Reading a nanobody's interface with a DUF5615 protein

The surface this nanobody covers on its target, a DUF5615 domain-containing protein from Mucilaginibacter, spans helices, strands and loops, with acidic side chains near aromatic and aliphatic ones. All structures here are computed rather than measured, as is every verdict on whether an edit strengthens, weakens or preserves binding.

Target sequence: MKILLDQNISFRVVALLSGLYETIDHVKSLGLTDASDQTIWDYALVNSYTVITFDSDFIDLATLKGTPPKIIWLRFGNSSNLKIANKLLLNADLIRNFITNEDSGIGFLVID

Starting nanobody: QGQLVESGGGLVQPGGSLRLSCADAGSFENTLLIGWYRQAPGKERELVARIHGGGDIKYADFVKGRFTISRDNAKSTLYLQMNSLKPEDTAMYYCAKAISVGGYQSPPYWGQGTRVTVSA

In silico complex, binder last:
């Protein structure tokens, strides 16, 4: 399971999630910080990432283009790095089930 | 299941108005997203306007205040009021809905579309 954190999540969250996923990357470490949402979308598709973001624009892309890539949309608002990491840890089984679900119709998961 | 039926399209002159309706046999209560999309001949489908389940509304840049999306939860009906119509607005207009199922988004349900033609 490969995770890509979007720019609206601090790259420092990567370390807080260490050992939870096979791969956790941030757009900053991949040189994608200033990339358009479409460019990040295409990168995630080609490289088999699931994208985690606060940005609802990825949900609009998922609706138009379908899955993959899978999108996890965080709706719980401005949060510390620790709160973000704790939310993702609390929902780890839900996220794992979402990422591994092979139903072609599932486009995104919402975490409040 | 989850059938969407658009209506209200037609032929109108530039500067005219139309009101599109999308009737949903289901309920809006578990809706993650509902909105209007359009596809002109030879072009990709694009967002016009949509509402997320929390009520947050987004319009495409080309709308520029000319269109208003709204919904009536009691009637399970989505509306698009289209004013100051331009020839560029000529397209098939589709309603689409995604719902939450066990914490996941369902596949989008799409209507069959209603045609809007803006021509002198």
């Amino acid at each position: 399971m490969k995770i890509l954190l979007d720019q609206n999540i601090s790259f420092r969250v990567v370390a807080l999630l260490s050992g939870l996923y096979e791969t956790i990357d941030h757009v900053k470490s991949l040189g994608l910080t200033d990339a358009s949402d479409q460019t990040i979308w295409d990168y995630a598709l080609v490289n088999s990432y699931t994208v985690i973001t606060f940005d609802s624009d990825f949900i609009d892309l998922a609706t138009l283009k379908g899955t993959p890539p899978k999108i996890i949309w965080l709706r719980f608002g401005n949060s510390s790095n620790l709160k973000i990491a704790n939310k993702l840890l609390l929902n780890a089984d839900l996220i794992r089930n979402f990422i591994t679900n092979e139903d072609s119709g599932i486009g995104f998961l919402v975490i409040d | 299941q989850g059938q969407l039926v658009e209506s209200g399209g037609g032929l109108v002159q530039p500067g005219g108005s139309l009101r599109l309706s999308c009737a949903d046999a289901g309920s809006f209560e578990n809706t993650l997203l509902i909105g209007w999309y359009r596809q002109a001949p030879g072009k990709e489908r694009e967002l016009v306007a949509r509402i997320h389940g929390g009520g947050d509304i987004k319009y495409a840049d080309f709308v520029k205040g000319r269109f208003t999306i709204s919904r009536d939860n009691a009637k399970s009906t989505l509306y698009l009021q289209m004013n100051s119509l331009k020839p560029e607005d000529t397209a098939m207009y589709y309603c689409a809905k995604a719902i939450s199922v066990g914490g996941y988004q369902s596949p989008p349900y799409w209507g069959q579309g209603t045609r809007v033609t803006v021509s002198a």

Numbering runs sequentially along each chain, following no antibody scheme. Target residues are marked as such, and all others belong to the binder. Each candidate is built on and compared with the current lead, initially the starting nanobody.

1. Ser100 in CDR3 has no steady partner, while Gln105 rests against target Phe108 and hydrogen-bonds to it, backbone to backbone. What does Ser100Gln + Gln105Ala do to binding? Predicted strength increases, making this the current lead. Gln100 hydrogen-bonds to target Arg75, and Ala105 keeps the old contacts. A small side chain may suit the closely paired backbones, but either edit could be responsible.

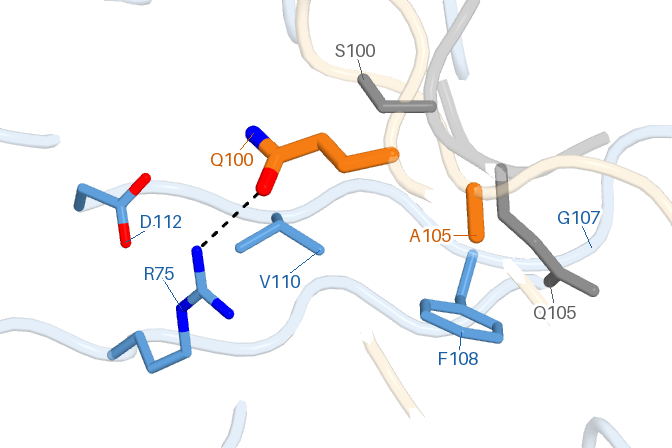
Ser100Gln + Gln105Ala, with old side chains gray, new ones orange, and target residues including Arg75 and Phe108 blue. In every panel, a dashed line is a polar contact in that particular model; only those that persist from model to model count as bonds in the text.

2. Neither Gly55 in CDR2 nor Ala98 in CDR3 steadily touches the target. Should Gly55Ser + Ala98Ile be avoided? No, it greatly boosts predicted binding, and both edits carry forward. Ile98 reaches target Thr63 and Phe108, Ala105 adds a backbone bond to target Gly107, and nearby packing shifts. Ser55 stays unengaged, so filling a hydrophobic gap at 98 is the likelier explanation, though the pair leaves that unproven.

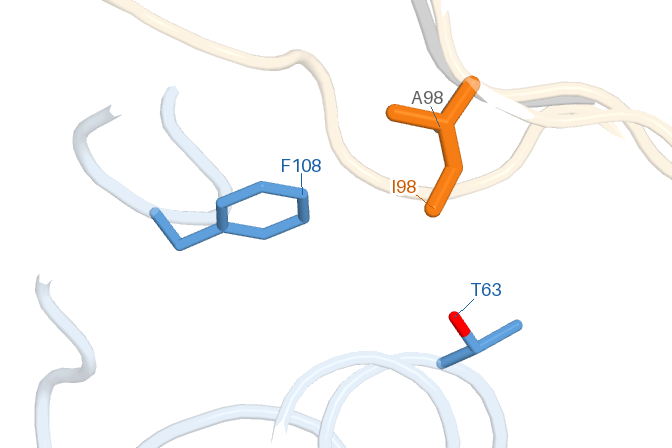
Ala98Ile beside target Thr63 and Phe108.

3. Pro107 in CDR3 lies along target Gly105, Ile106 and Gly107. Is Pro107Arg a gain, a loss or neutral? A predicted gain, and it joins the current lead. Arg107 contacts target Gly105 and bonds to its backbone, while Tyr104 regains a hydrogen bond to the backbone of target Phe98. Replacing proline frees a backbone NH and may let this loop settle differently, at some cost in packing.

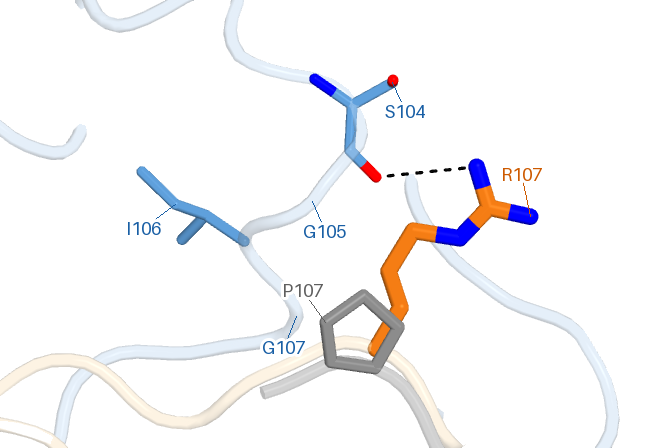
Pro107Arg with target Gly105, Ile106 and Gly107.

4. Ile98 sits against target Thr63 and Phe108. Is Ile98Glu tolerated without loss of affinity? No, modelled affinity falls, and isoleucine stays. Glu98 hydrogen-bonds to target Thr63 but leaves the phenylalanine. A carboxylate is probably a poor substitute for hydrocarbon beside that ring.

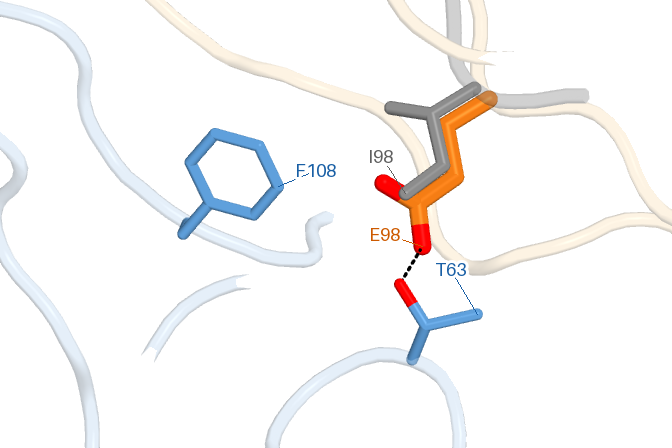
Ile98Glu beside target Thr63 and Phe108.

5. Arg50 in CDR2 hydrogen-bonds to target Ser56 and forms a salt bridge with target Asp60; Ser106 in CDR3 skims target residues 105 to 107. Might Arg50Phe + Ser106Thr bind more poorly? Yes, far poorer binding is expected, and neither edit is kept. Both new residues only graze the target. The likely cost is the arginine's polar bonding, which a phenyl ring cannot supply.

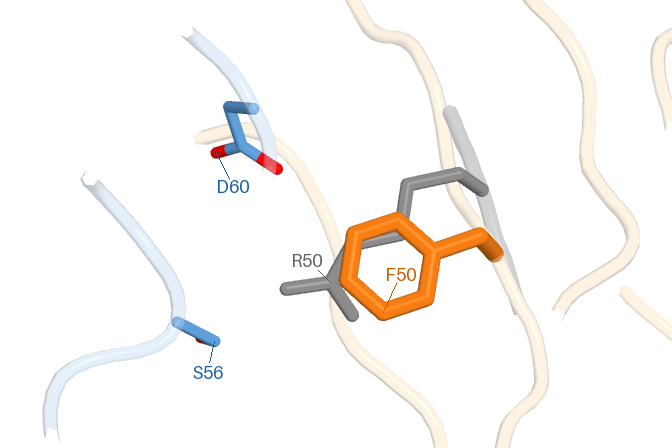
Arg50Phe with target Ser56 and Asp60.

6. Leu33 in CDR1 brushes target Ile59 and Asp60, while Arg50 holds target Ser56 and Asp60. Would Leu33Phe + Arg50Ser tighten or loosen the grip? Loosen it sharply, in the model, so the current lead stands. Phe33 and Ser50 make only glancing contact. His52 picks up a hydrogen bond to target Asp60, apparently too little to replace the salt bridge.

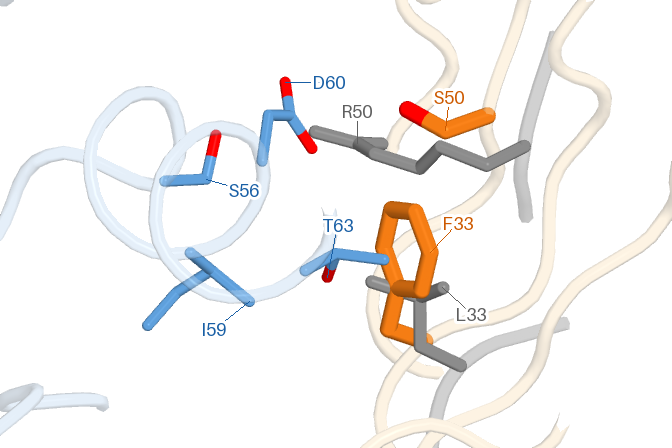
Leu33Phe + Arg50Ser with target Ser56, Ile59, Asp60 and Thr63.

7. His52 in CDR2 leans on target Trp73. How does His52Ile affect binding? Computed strength rises, and the edit enters the current lead. Ile52 meets the same tryptophan, so the contacts alone do not explain the gain. A nonpolar side chain may suit the indole ring better.

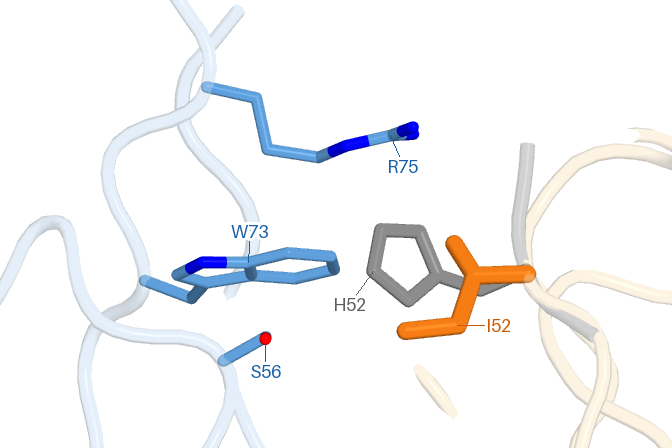
His52Ile near target Ser56, Trp73 and Arg75.

8. Arg50 engages target Ser56 and Asp60, and Ile52 touches target Trp73. Should Arg50Lys + Ile52Leu be avoided? Yes, predicted binding drops, so the pair is set aside. Lys50 keeps the salt bridge without the serine bond, and Leu52 still meets the tryptophan. With charge and hydrophobicity conserved, shape probably matters at one or both positions.

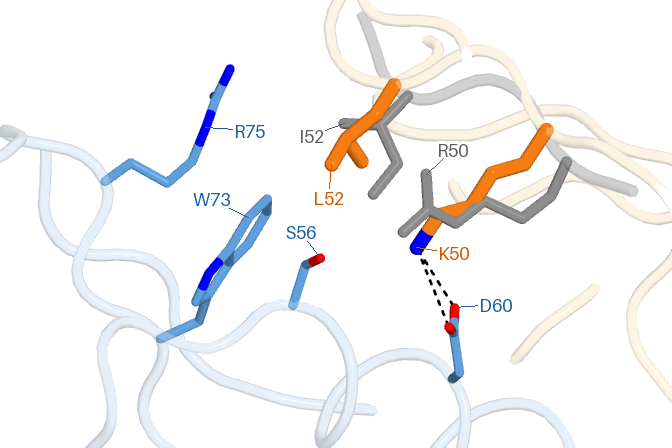
Arg50Lys + Ile52Leu with target Ser56, Asp60 and Trp73.

9. Ile98 spans target Thr63 and Phe108. Does Ile98Val count as gain, loss or neutral? Neutral, by prediction, and isoleucine remains. The shorter valine retains target Phe108, while both it and framework Trp110 lose touch with target Thr63. This suggests that the aromatic contact matters more.

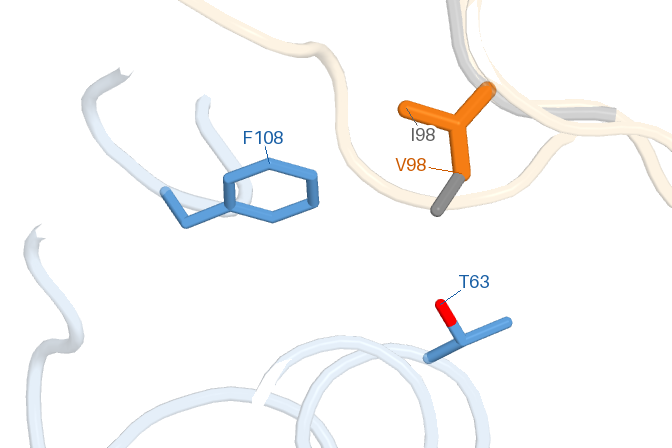
Ile98Val beside target Thr63 and Phe108.

10. Arg50 again starts out bonded to target Ser56 and Asp60, with Ile52 against target Trp73. Is Arg50Tyr + Ile52Leu tolerated? No, computed affinity is reduced, and the current lead holds. Leu52 keeps the tryptophan contact, though Leu32 loses its own. Tyr50 hydrogen-bonds to target Asp60 but offers no positive charge, which may explain part of the loss.

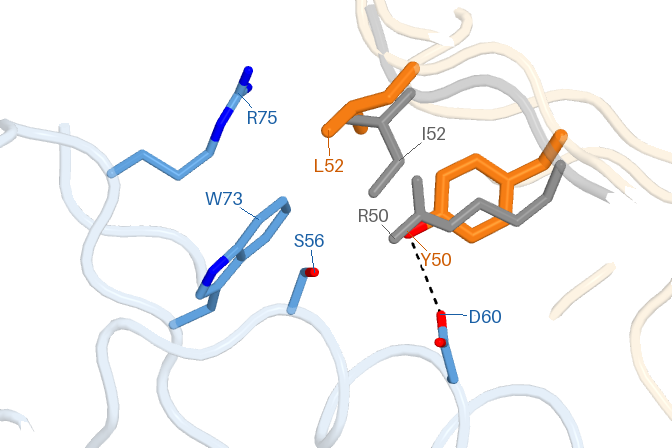
Arg50Tyr + Ile52Leu with target Ser56, Asp60 and Trp73.

11. In CDR3, Ile99 has no lasting target contact and Pro108 rests on target Thr63. Might Ile99Val + Pro108Ala weaken binding? No, similar binding is expected, and the current lead is unchanged. Val99 remains unengaged and Ala108 still reaches the threonine, so the proline ring seems dispensable.

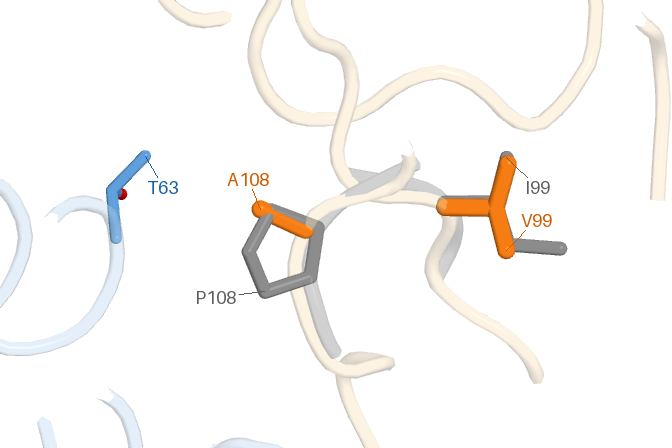
Ile99Val + Pro108Ala with target Thr63.

12. Ala105 pairs its backbone with target Gly107 and Phe108 and nestles against the latter. Would Ala105Leu tighten or loosen the grip? It is predicted to loosen it greatly, so alanine stays. Leu105 reaches target Val110 but loses the glycine bond. Leu32 and Ile98 come off target Phe108, and Gln100 off target Val110, suggesting that the added bulk crowds out its neighbours.

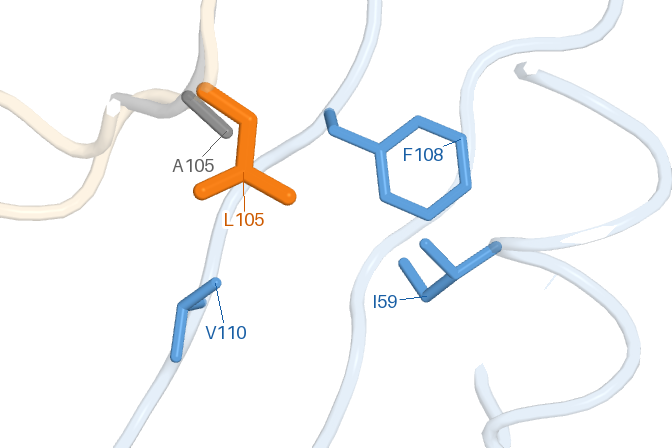
Ala105Leu among target Ile59, Phe108 and Val110.

13. Lys58 in CDR2 forms salt bridges with target Asp57 and Asp60; Gly103 in CDR3 bonds to the backbone of target Val110. What is the impact of Lys58Asn + Gly103Tyr? Predicted binding is essentially unaffected, and neither edit is adopted. Asn58 hydrogen-bonds to target Asp60, while Tyr103 keeps the backbone bond and touches target Leu94. The bridges may be dispensable, or the new contacts may offset their loss.

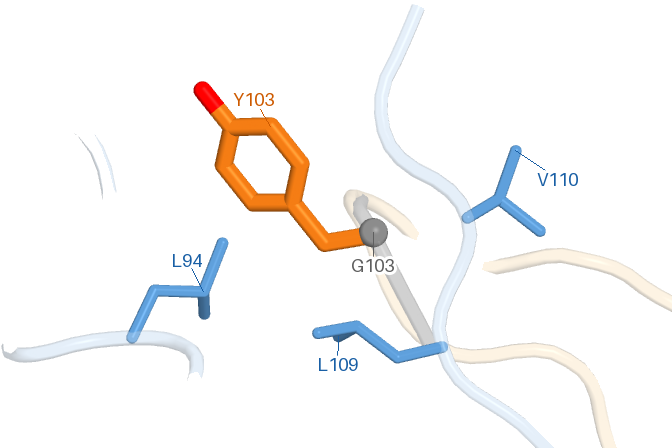
Gly103Tyr near target Leu94, Leu109 and Val110.

14. Gln100 now lies against target Val110. Should Gln100Leu be avoided? Not necessarily; it is computed to be neutral, though glutamine stays. Leu100 touches the same valine, suggesting that an amide is not needed here.

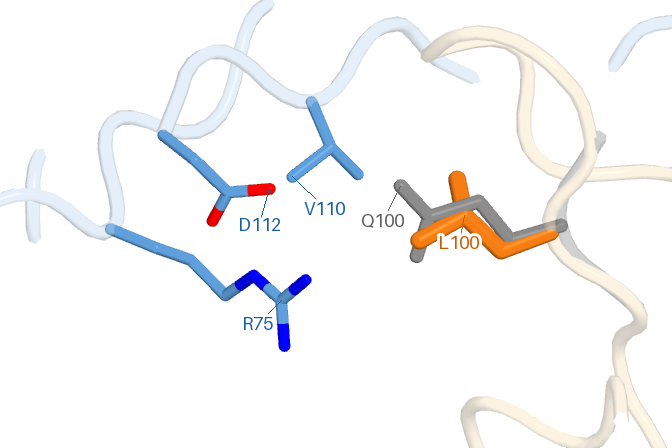
Gln100Leu with target Arg75, Val110 and Asp112.

15. Tyr104 in CDR3 sits among target Phe98, Ile106 and Leu109, hydrogen-bonding to the backbone of the first; Ala105 pairs with target Gly107 and Phe108. Is Tyr104Ala + Ala105Arg a gain, a loss or neutral? A large predicted loss, and it is dropped. Ala104 retains only target Leu109 from that cluster, adding a backbone bond to target Val110. Arg105 leaves the strand for target Asn101, and Gly103 and Arg107 lose their backbone bonds. Lost aromatic packing and disrupted pairing probably both contribute.

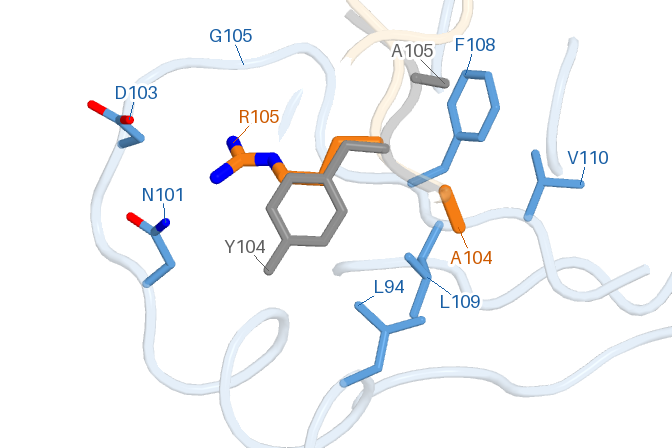
Tyr104Ala + Ala105Arg with target Asn101, Phe108, Leu109 and Val110.

16. Arg50 bonds to target Ser56 and Asp60, and Gly103 to the backbone of target Val110. Does affinity survive Arg50Lys + Gly103Leu? No, modelled affinity falls steeply, leaving the current lead in place. Both positions keep their partners, and Leu103 adds target Leu94, but Lys58 loses its salt bridges and Ile98 slips off target Thr63. Similar losses are tolerated in earlier candidates, so the contacts do not fully explain this drop.

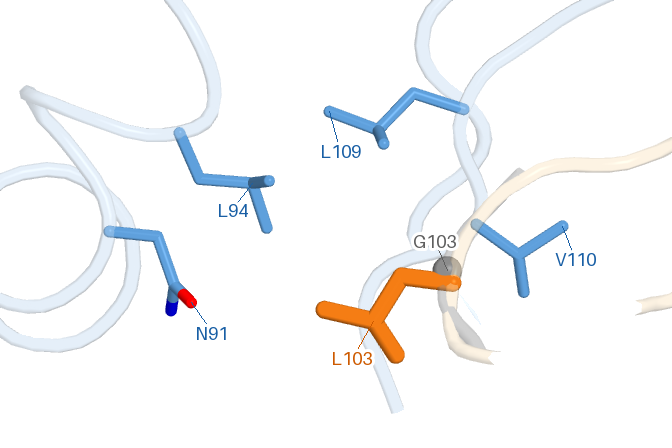
Gly103Leu near target Leu94, Leu109 and Val110.

17. Arg50 holds target Ser56 and Asp60, while Ala105 lines up with target Gly107 and Phe108. Might Arg50Gln + Ala105Asn bind more poorly? Yes, much poorer binding is expected, and both edits are discarded. Gln50 offers target Asp60 only a hydrogen bond. Asn105 preserves its pairing and adds a bond to the backbone of target Phe108, yet Gln100 and Gly103 disengage from target Val110. Lost charge, crowding or both may be responsible.

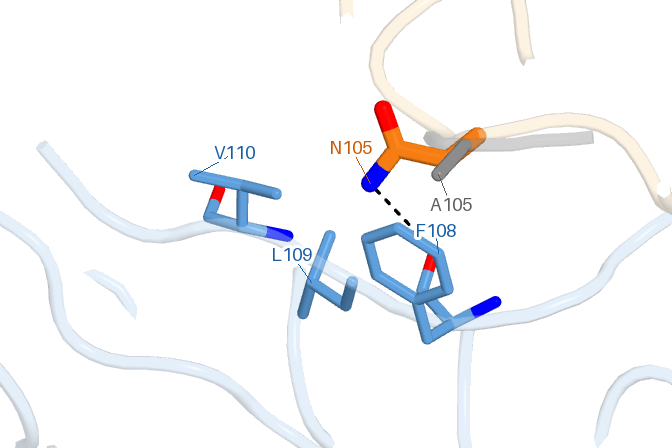
Ala105Asn beside target Phe108, Leu109 and Val110.

18. Phe28 in CDR1 has no steady partner; Arg107 touches target Gly105 and bonds to its backbone. Would Phe28Ile + Arg107Pro tighten or loosen the grip? Neither, by prediction, so the current lead remains. Ile28 stays unengaged, and Pro107 trades the bond for contact along target residues 105 to 107. Arginine's earlier advantage may depend on context, or the edit at 28 may mask it.

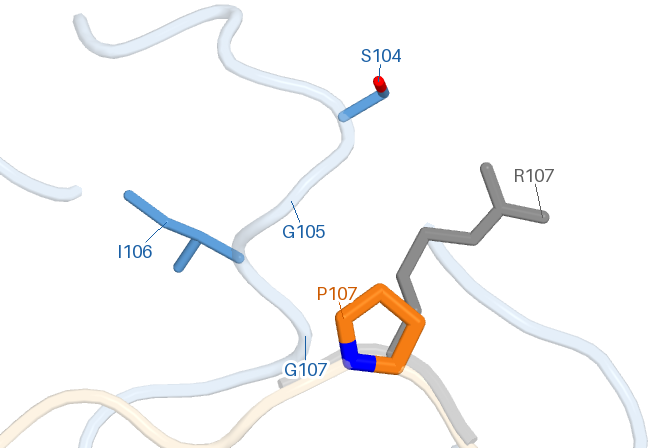
Arg107Pro with target Gly105, Ile106 and Gly107.

19. Lys58 pairs with target Asp57 and Asp60, and Tyr104 contacts target Phe98, Ile106 and Leu109. What does Lys58Arg + Tyr104Phe do to binding? Predicted strength is about the same, and neither edit is retained. Arg58 preserves the salt bridges. Phe104 gives up the hydrogen bond to target Phe98 but keeps the packing and adds target Leu94, so the ring probably matters more than the hydroxyl.

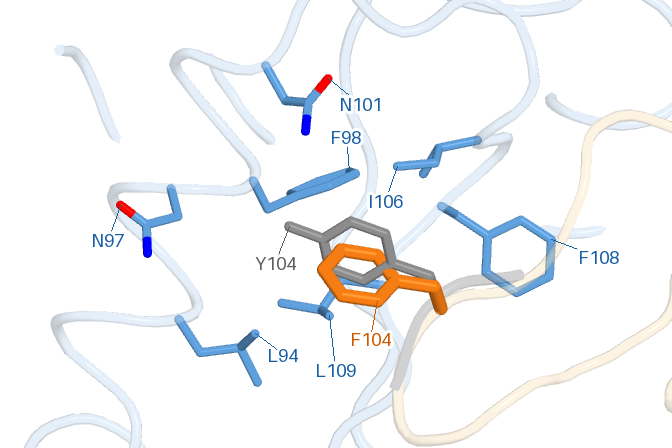
Tyr104Phe among target Leu94, Phe98, Ile106 and Leu109.

The best design overall is candidate 7, carrying His52Ile + Gly55Ser + Ala98Ile + Ser100Gln + Gln105Ala + Pro107Arg. It is predicted to bind far better than the start, with a confidently modelled interface.

Final sequence: QGQLVESGGGLVQPGGSLRLSCADAGSFENTLLIGWYRQAPGKERELVARIIGGSDIKYADFVKGRFTISRDNAKSTLYLQMNSLKPEDTAMYYCAKIIQVGGYASRPYWGQGTRVTVSA

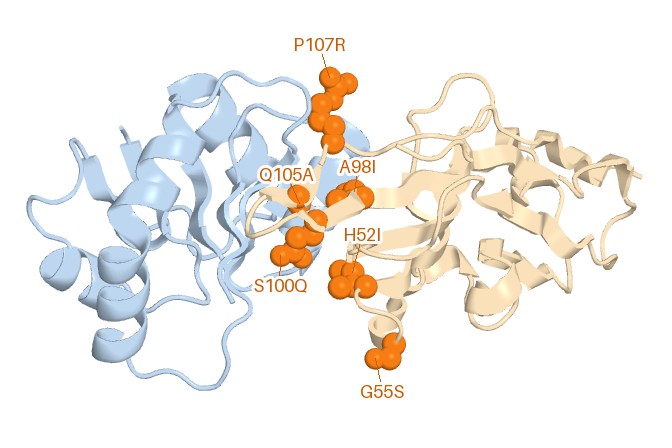
The final complex, with the target pale blue, the binder pale orange, and side chains that differ from the start as orange spheres.

Against this target, the predictions favor a CDR3 whose backbone, at positions 103 and 105, pairs with the target strand from Gly107 to Val110. They favor a small alanine at 105, an aromatic ring at 104 for the hydrophobic cluster around target Phe98, and isoleucine or valine at 98 against target Phe108. In CDR2, they favor arginine at 50 for target Ser56 and Asp60, and isoleucine at 52 on target Trp73. Positions 58, 99, 100 and 108 appear more forgiving.

The predictions argue against bulk at 105, an acid at 98 and removing the ring at 104, though that last edit is only seen in a pair. They also argue against replacing Arg50: every candidate that does so, even with lysine, fares worse, although each carries a second edit.